# Binder design at the strand face of ribosomal protein uL14m

An arginine on a β-strand is the most distinctive residue of this site on large ribosomal subunit protein uL14m, a mitochondrial ribosomal protein from Protostomia. Nonpolar side chains lie near it, and lysines occupy the surrounding loops. A 94-residue helical minibinder was varied against this surface, with each variant compared with the parent sequence, the best design up to that point. All structures and outcomes described here were computed, and none was measured.

Target sequence, which may represent a single domain: MKLTRLRVVDNSTLGKQAMLDGKPPRCIQVYSKTGVGTIGDKVLVAIKGVKKKAVIVGVKGKKPTPMVPRFDSNNIVLIDDNGNPLGSRVLVPIPSVLRGRGEYNKLMSLCSRFV

Starting binder: SSEEEERERAVKVLLKLLSKAKQGSEEAEEILIENQEEIVELVLDVLEAGEEKIVSEIRRKLKSAKKSTKNKKLKDILDFMLEIIEDYEESESN

Structure prediction before any mutation:
Amino acid sequence: MKLTRLRVVDNSTLGKQAMLDGKPPRCIQVYSKTGVGTIGDKVLVAIKGVKKKAVIVGVKGKKPTPMVPRFDSNNIVLIDDNGNPLGSRVLVPIPSVLRGRGEYNKLMSLCSRFV
Amino acid sequence: SSEEEERERAVKVLLKLLSKAKQGSEEAEEILIENQEEIVELVLDVLEAGEEKIVSEIRRKLKSAKKSTKNKKLKDILDFMLEIIEDYEESESN
């Protein structure tokens, strides 16, 4: 996942501008207990020449699995240093497994669809 | 490849700008600040290419310019680029 382009799926101004410019955020570091970037992990990204934190809310699936959602990109939601989303809406379905993690309650309040 | 050649030319320009900024050139400092996004992208491209010798030279020039500059904006930008390199290299040792 490091140095790969990640898709911003929120409506933050910074995220929209990066996506429109054709230069999506690039992952610098993954903050995880396992060292692997998965759903719910925080990451540090370079976006528009600055660093921001983000939460992984989708990981590109390689194999179709019945009844398990498959994403065609690695999706993130931009957050501030306090863990608050920078945007006001999440524009795509989010893995329902995240709803059980209280640390993301603010993020979940911005989501309307879950898979 | 022409993409590799273009990257190499951009690195040479970056290294020259960093040397001029170390020497006190306000013009070089302004160019570095005004092109922060492009320079960050270049640093990331060099890291992705795995060109360790080039990374070492960029790091050395970044540290030297950071130490000498009195421009706070530039110092913060150089610090950020050094942090990107350090974070990347730490993760690669896992």

Helix 2 of the binder presented acidic side chains to the target's R5, R26 and K48. Helix 4 lay against the target's I28 and the stretch from G49 to K51, and its far end reached K2 and L3. All mutations below were made in the binder.

## The acidic face of helix 2

The first variant carried E38D, at a helix 2 glutamate that had no steady contact with the target. The calculation was indifferent to it, and the parent sequence was retained. D38 formed a salt bridge with the target's K23, but an ion pair at the rim may gain little over leaving both charges in water.

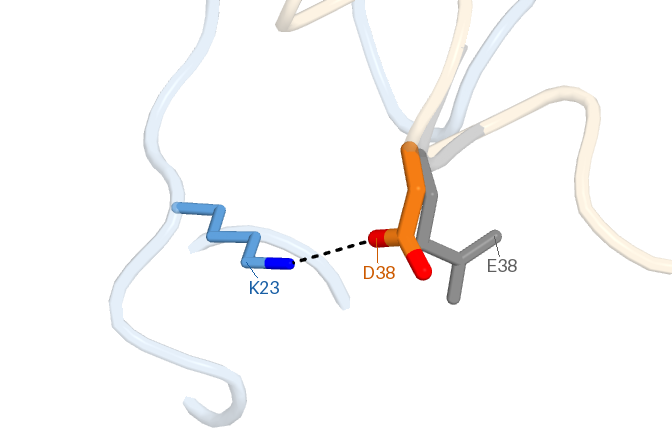
E38D beside target K23, with the old side chain in gray, the new one in orange and target residues in blue. Throughout, dashed lines are the polar contacts of just the one model drawn; the text counts only contacts that most of the models share.

E48Y in helix 2 was combined with E92D in helix 4. E48 had rested on the target's L3 and paired with R26, while E92 had paired with K2. The variant was disfavored, and no reliable binding arrangement emerged. Tyrosine removed a charge and aspartate shortened the reach of another, so either could have been responsible.

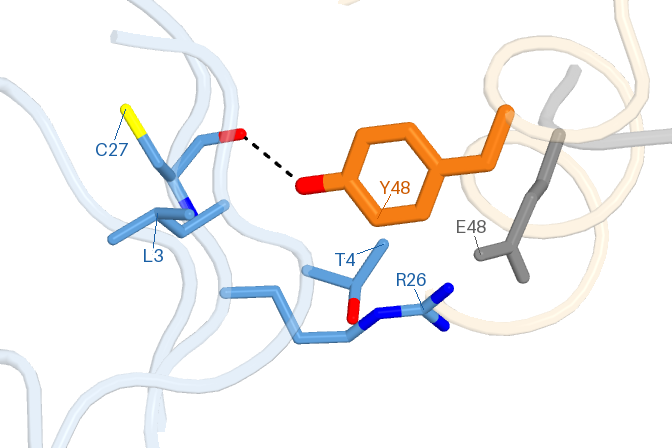
E48Y with target L3, T4, R26 and C27.

E41G removed a helix 2 side chain that had formed salt bridges with the target's R5 and R26. The calculation strongly disfavored this mutation and could not place the binder with confidence. The arginines probably needed a carboxylate here, although glycine may also have loosened the helix.

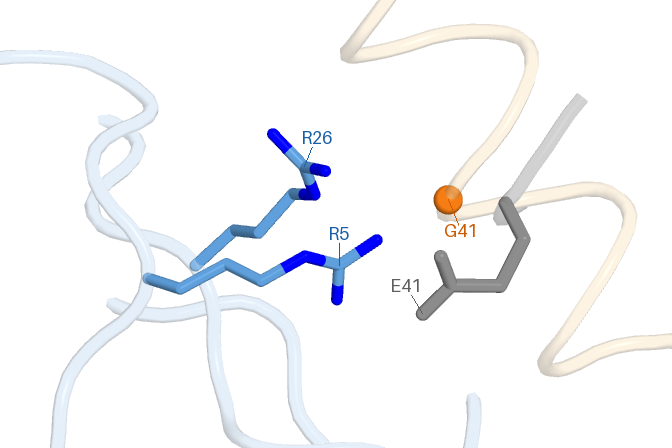
E41G with target R5 and R26.

## The glycine loop and the strand face

Q36, also in helix 2, made a hydrogen bond to the backbone of the target's G49. Its replacement by leucine, Q36L, was heavily disfavored, leaving the position of the binder uncertain. A nonpolar side chain may have been a poor neighbor for the exposed polar backbone of this loop.

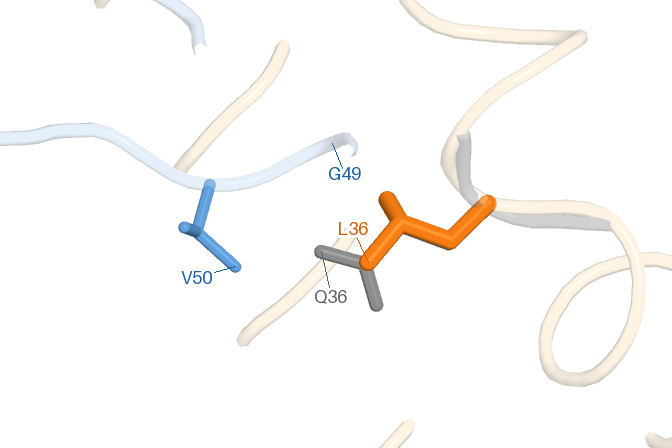
Q36L superimposed on the parent complex, near target G49 and V50.

Q36I put a β-branched side chain in place of the same hydrogen-bonding glutamine. It too was strongly disfavored and gave no dependable model of the complex. The similar response to two differently shaped residues suggested that their shared hydrophobicity was the difficulty.

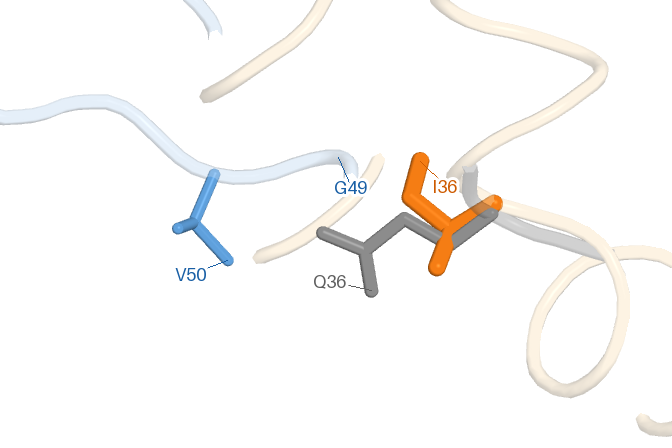
Q36I superimposed on the parent complex, near target G49 and V50.

In helix 4, D87V replaced an aspartate that only grazed the target's I28, Q29 and L44. The calculation favored this variant, which became the parent sequence. V87 settled against I28 and Q29, and the binder's F80 also gained contact with I28. A carboxylate is costly to bury beside aliphatic groups, so a small hydrophobic residue probably suited this part of the strand better.

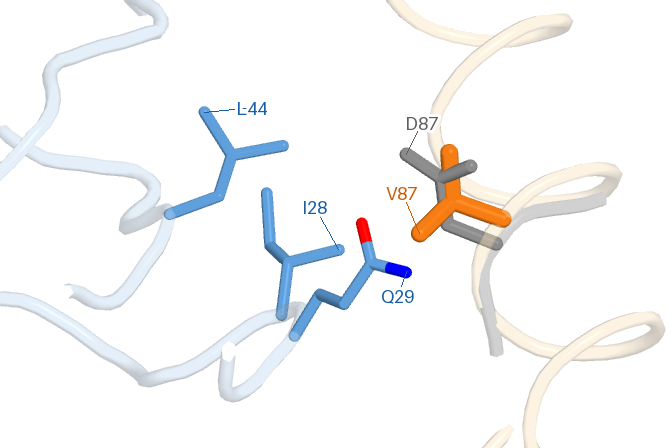
D87V with target I28, Q29 and L44.

E37V and L47K were introduced together in helix 2. E37 had lain against the target's K48 and G49, forming a salt bridge with K48 while sitting near the like charge of D21; L47 had only brushed L3. The pair was strongly disfavored, and the complex could not be modelled reliably. Losing an acid and adding a lysine both made the binder less complementary to a basic surface, but their effects could not be separated.

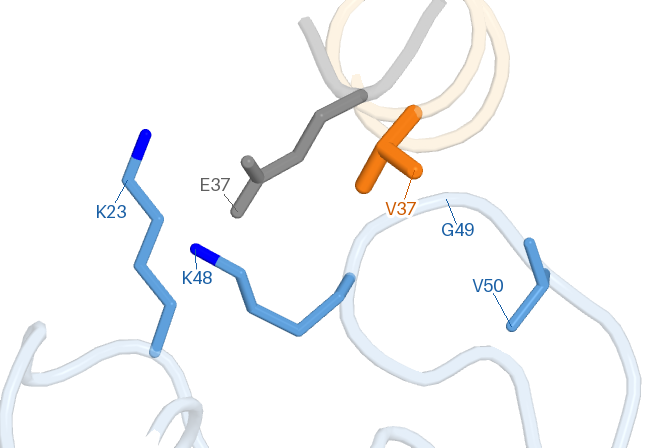
E37V superimposed on the parent complex, near target K23, K48, G49 and V50.

## The surroundings of R26 and the flanking loops

Another variant combined E41D, L44F and R59K. In helix 2, E41 had paired with the target's R5 and R26 and L44 had leaned on R26, whereas R59 in helix 3 had no lasting target contact. The combination was favored, and all three mutations were carried forward. F44 spread across L3, R26 and A46, D41 paired with K23 in place of the arginines, and the binder's L47 closed onto L3. Fuller coverage by the aromatic ring was a plausible cause, though no mutation was tested alone and K59 remained away from the interface.

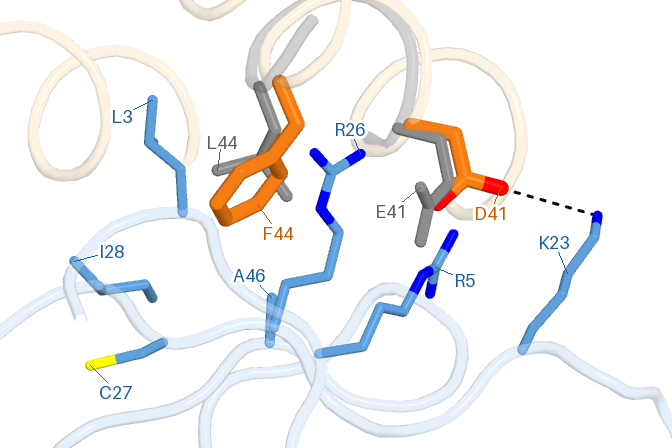
L44F and E41D with target L3, R5, K23, R26, C27, I28 and A46.

Q36W was then paired with the reversion F44L. Q36 had touched and hydrogen-bonded to the target's G49, and F44 had covered L3, R26 and A46. The calculation strongly disfavored the result. The binder adopted a different orientation, with W36 against K2 and L3 and its L44 against I28. A bulky hydrophobe at position 36, the loss of the phenyl ring, or both may have displaced it.

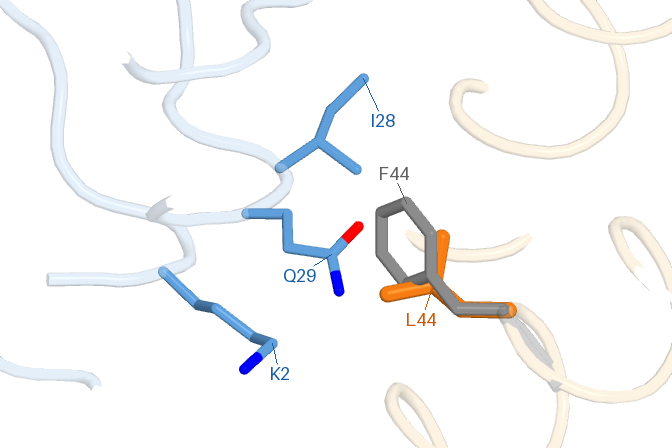
F44L in superimposed binder models, with target K2, I28 and Q29.

E37D, E51D and F80L were made together. E37 had engaged the target's K48 and G49, the loop residue E51 had no steady partner, and F80 in helix 4 had contacted I28, A46, V50 and K51. This variant was also strongly disfavored. L80 kept V50 and K51 but lost I28 and A46, and D51 stayed out of contact. D37 still touched K48 but paired with K23, as did the binder's E38, while D41 reached R5 and F44 met C27. These additions apparently failed to offset the smaller footprint at position 80, although the cause was not isolated.

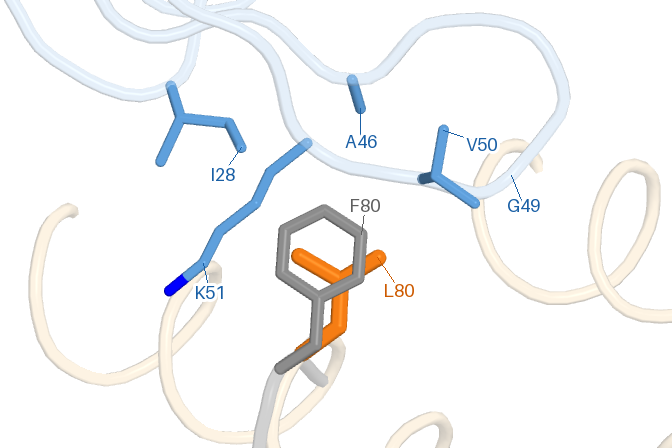
F80L with target I28, A46, G49, V50 and K51.

Q36K exchanged the glutamine bonded to the target's G49 for a long, charged residue. It was neither favored nor disfavored, and the parent sequence stood. K36 only skimmed K48, G49 and V50, and the binder's V40 lost G49, while D41 paired with R5 and E92 with K2. The hydrogen bond was thus apparently dispensable, and polarity seemed the more likely requirement at position 36.

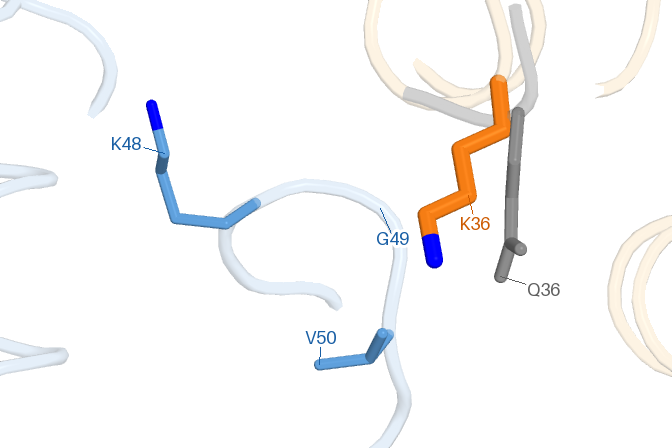
Q36K with target K48, G49 and V50.

E37W, E48I and V87S altered both contact helices. E37 had paired with the target's K48 and touched G49, E48 had paired with R26, and V87 had rested on I28 and Q29. The calculation disfavored the set. W37 lay along K23, K48 and G49 and I48 met L3, but neither could form a salt bridge, and S87 made only marginal contacts. The binder's D41 gained R5 and R26, and F80 took up G49 as Q36 and V40 left it. The lost charges and the weaker packing at position 87 could each have contributed.

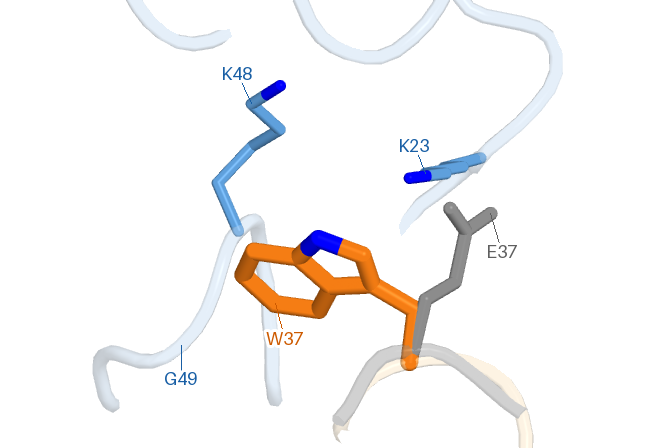
E37W in superimposed binder models, with target K23, K48 and G49.

## The supporting helix and the lysine rim

V13L enlarged a helix 1 residue that made no steady contact with the target. The calculation showed no real preference, and the mutation was not kept. L13 likewise stayed clear of the target, consistent with a conservative exchange outside the interface.

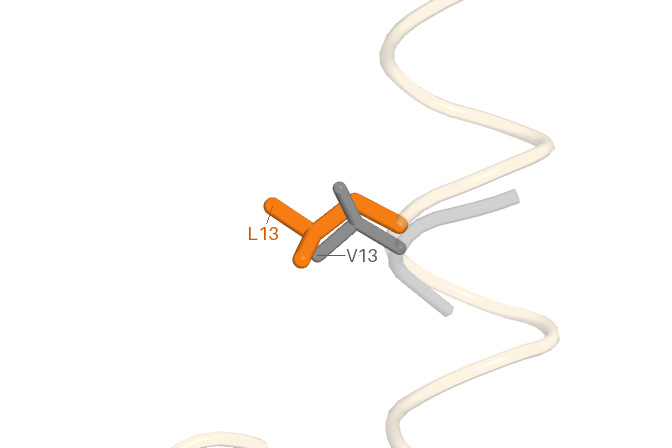
V13L, with no target residue near enough to be shown.

E37D and E83D shortened the acids that had paired with the target's K48 and K51, respectively. This variant was favored and became the parent sequence. D37 switched to K23, and D83 both retained its salt bridge and nestled against K51. The binder's D41 formed salt bridges with R5 and R26 and a backbone hydrogen bond with R26, while Q36 and V40 released G49. The shorter acids may have let the binder seat better around the arginines, though neither could be credited alone. Since E37D was tolerated here, F80L became the stronger suspect in the earlier variant containing both.

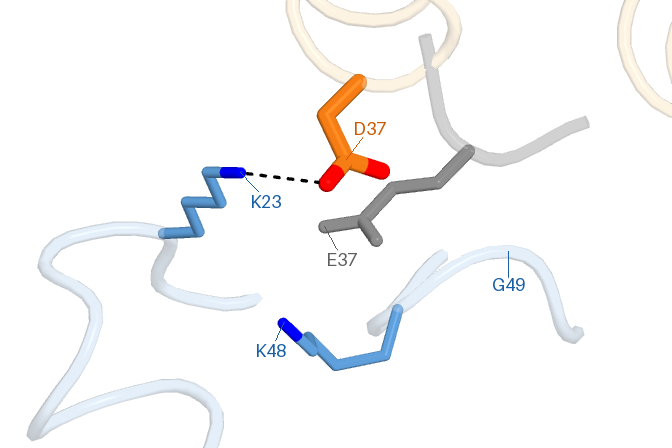
E37D with target K23, K48 and G49.

## The contacts over L3, A46 and V50

F44Y, D45Y and E48Y lined helix 2 with tyrosines. F44 had covered the target's L3, R26, I28 and A46; D45 and E48 had both paired with R26, and E48 had also touched L3. The calculation strongly disfavored the variant and found no convincing placement for it. Stripping acids from R26 while crowding it with rings was a likely cause, so the result said little about F44Y alone.

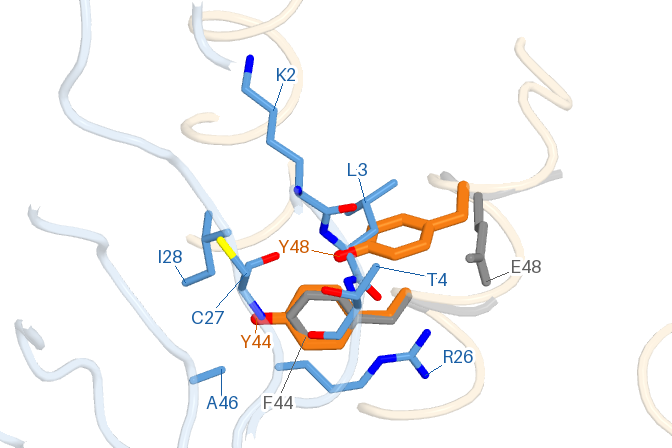
E48Y and F44Y superimposed on the parent complex, near target K2, L3, T4, R26, C27, I28 and A46.

F80Q replaced the helix 4 ring that lay across the target's A46, G49, V50 and K51. This single mutation was heavily disfavored. Q80 retained only a glancing contact with V50, while the binder's Q36 returned to G49 and D37 left K23 for K48. A flexible amide probably could not replace the broad nonpolar surface of phenylalanine.

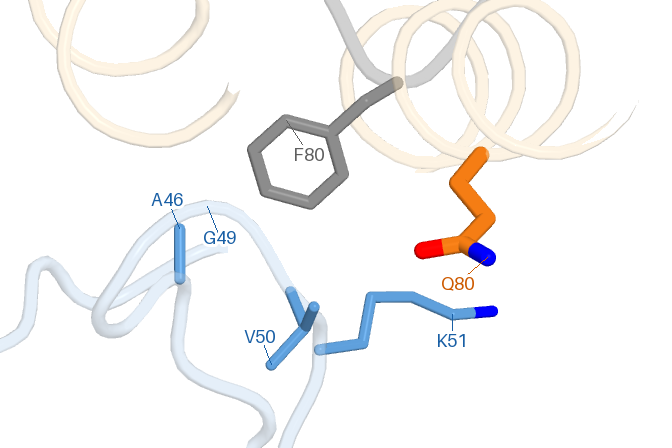
F80Q with target A46, G49, V50 and K51.

E38V and F80W changed a glutamate only marginally in contact with the target's K23 and the same ring over A46 and G49 to K51. The pair was strongly disfavored, with no trustworthy arrangement of the complex. The indole may have been too large for the space, although valine also removed a charge and is less suited to a helix.

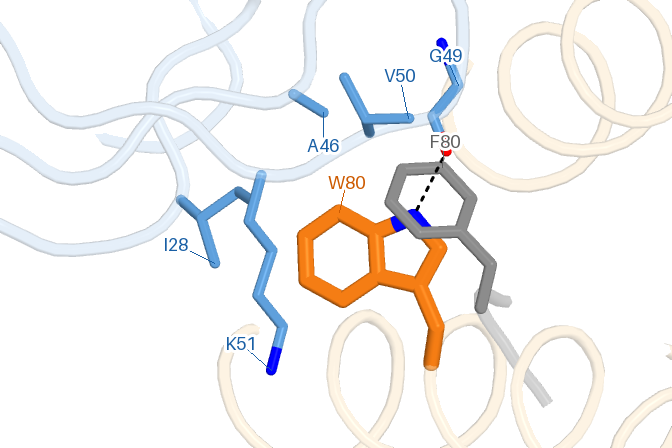
F80W with target I28, A46, G49, V50 and K51.

## What the predictions favor at this site

The best design carried E37D, E41D, L44F, R59K, E83D and D87V. The calculation favored it by a wide margin over the starting binder, and its interface was predicted with confidence.

Final sequence: SSEEEERERAVKVLLKLLSKAKQGSEEAEEILIENQDEIVDLVFDVLEAGEEKIVSEIKRKLKSAKKSTKNKKLKDILDFMLDIIEVYEESESN

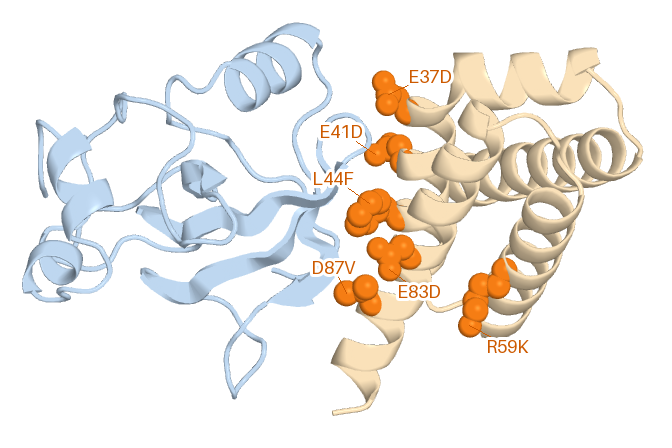
The final complex, with the target in pale blue, the binder in pale orange and side chains that differ from the start as orange spheres.

The predictions favored a nonpolar center on the binder. F44 covered the target's L3, R26, I28 and A46, and F80 covered A46 and G49 to K51; every variant that replaced either ring was disfavored, though only F80Q was tested alone. A small hydrophobe at position 87 suited I28 and Q29 better than aspartate. The binder's L47, I84 and Y88 completed this surface.

Around that center, the predictions favored acids facing the target's basic residues: D41 toward R5 and R26, D45 and E48 toward R26, D37 toward K23, D83 toward K51, and E92 toward K2, which S91 also hydrogen-bonded. Aspartate served at positions 37, 41 and 83, but an extra rim salt bridge from position 38 brought no predicted benefit. The changes to avoid, on this evidence, were hydrophobic residues at position 36, loss of the acids around R26, and polar, smaller or possibly bulkier replacements for F80.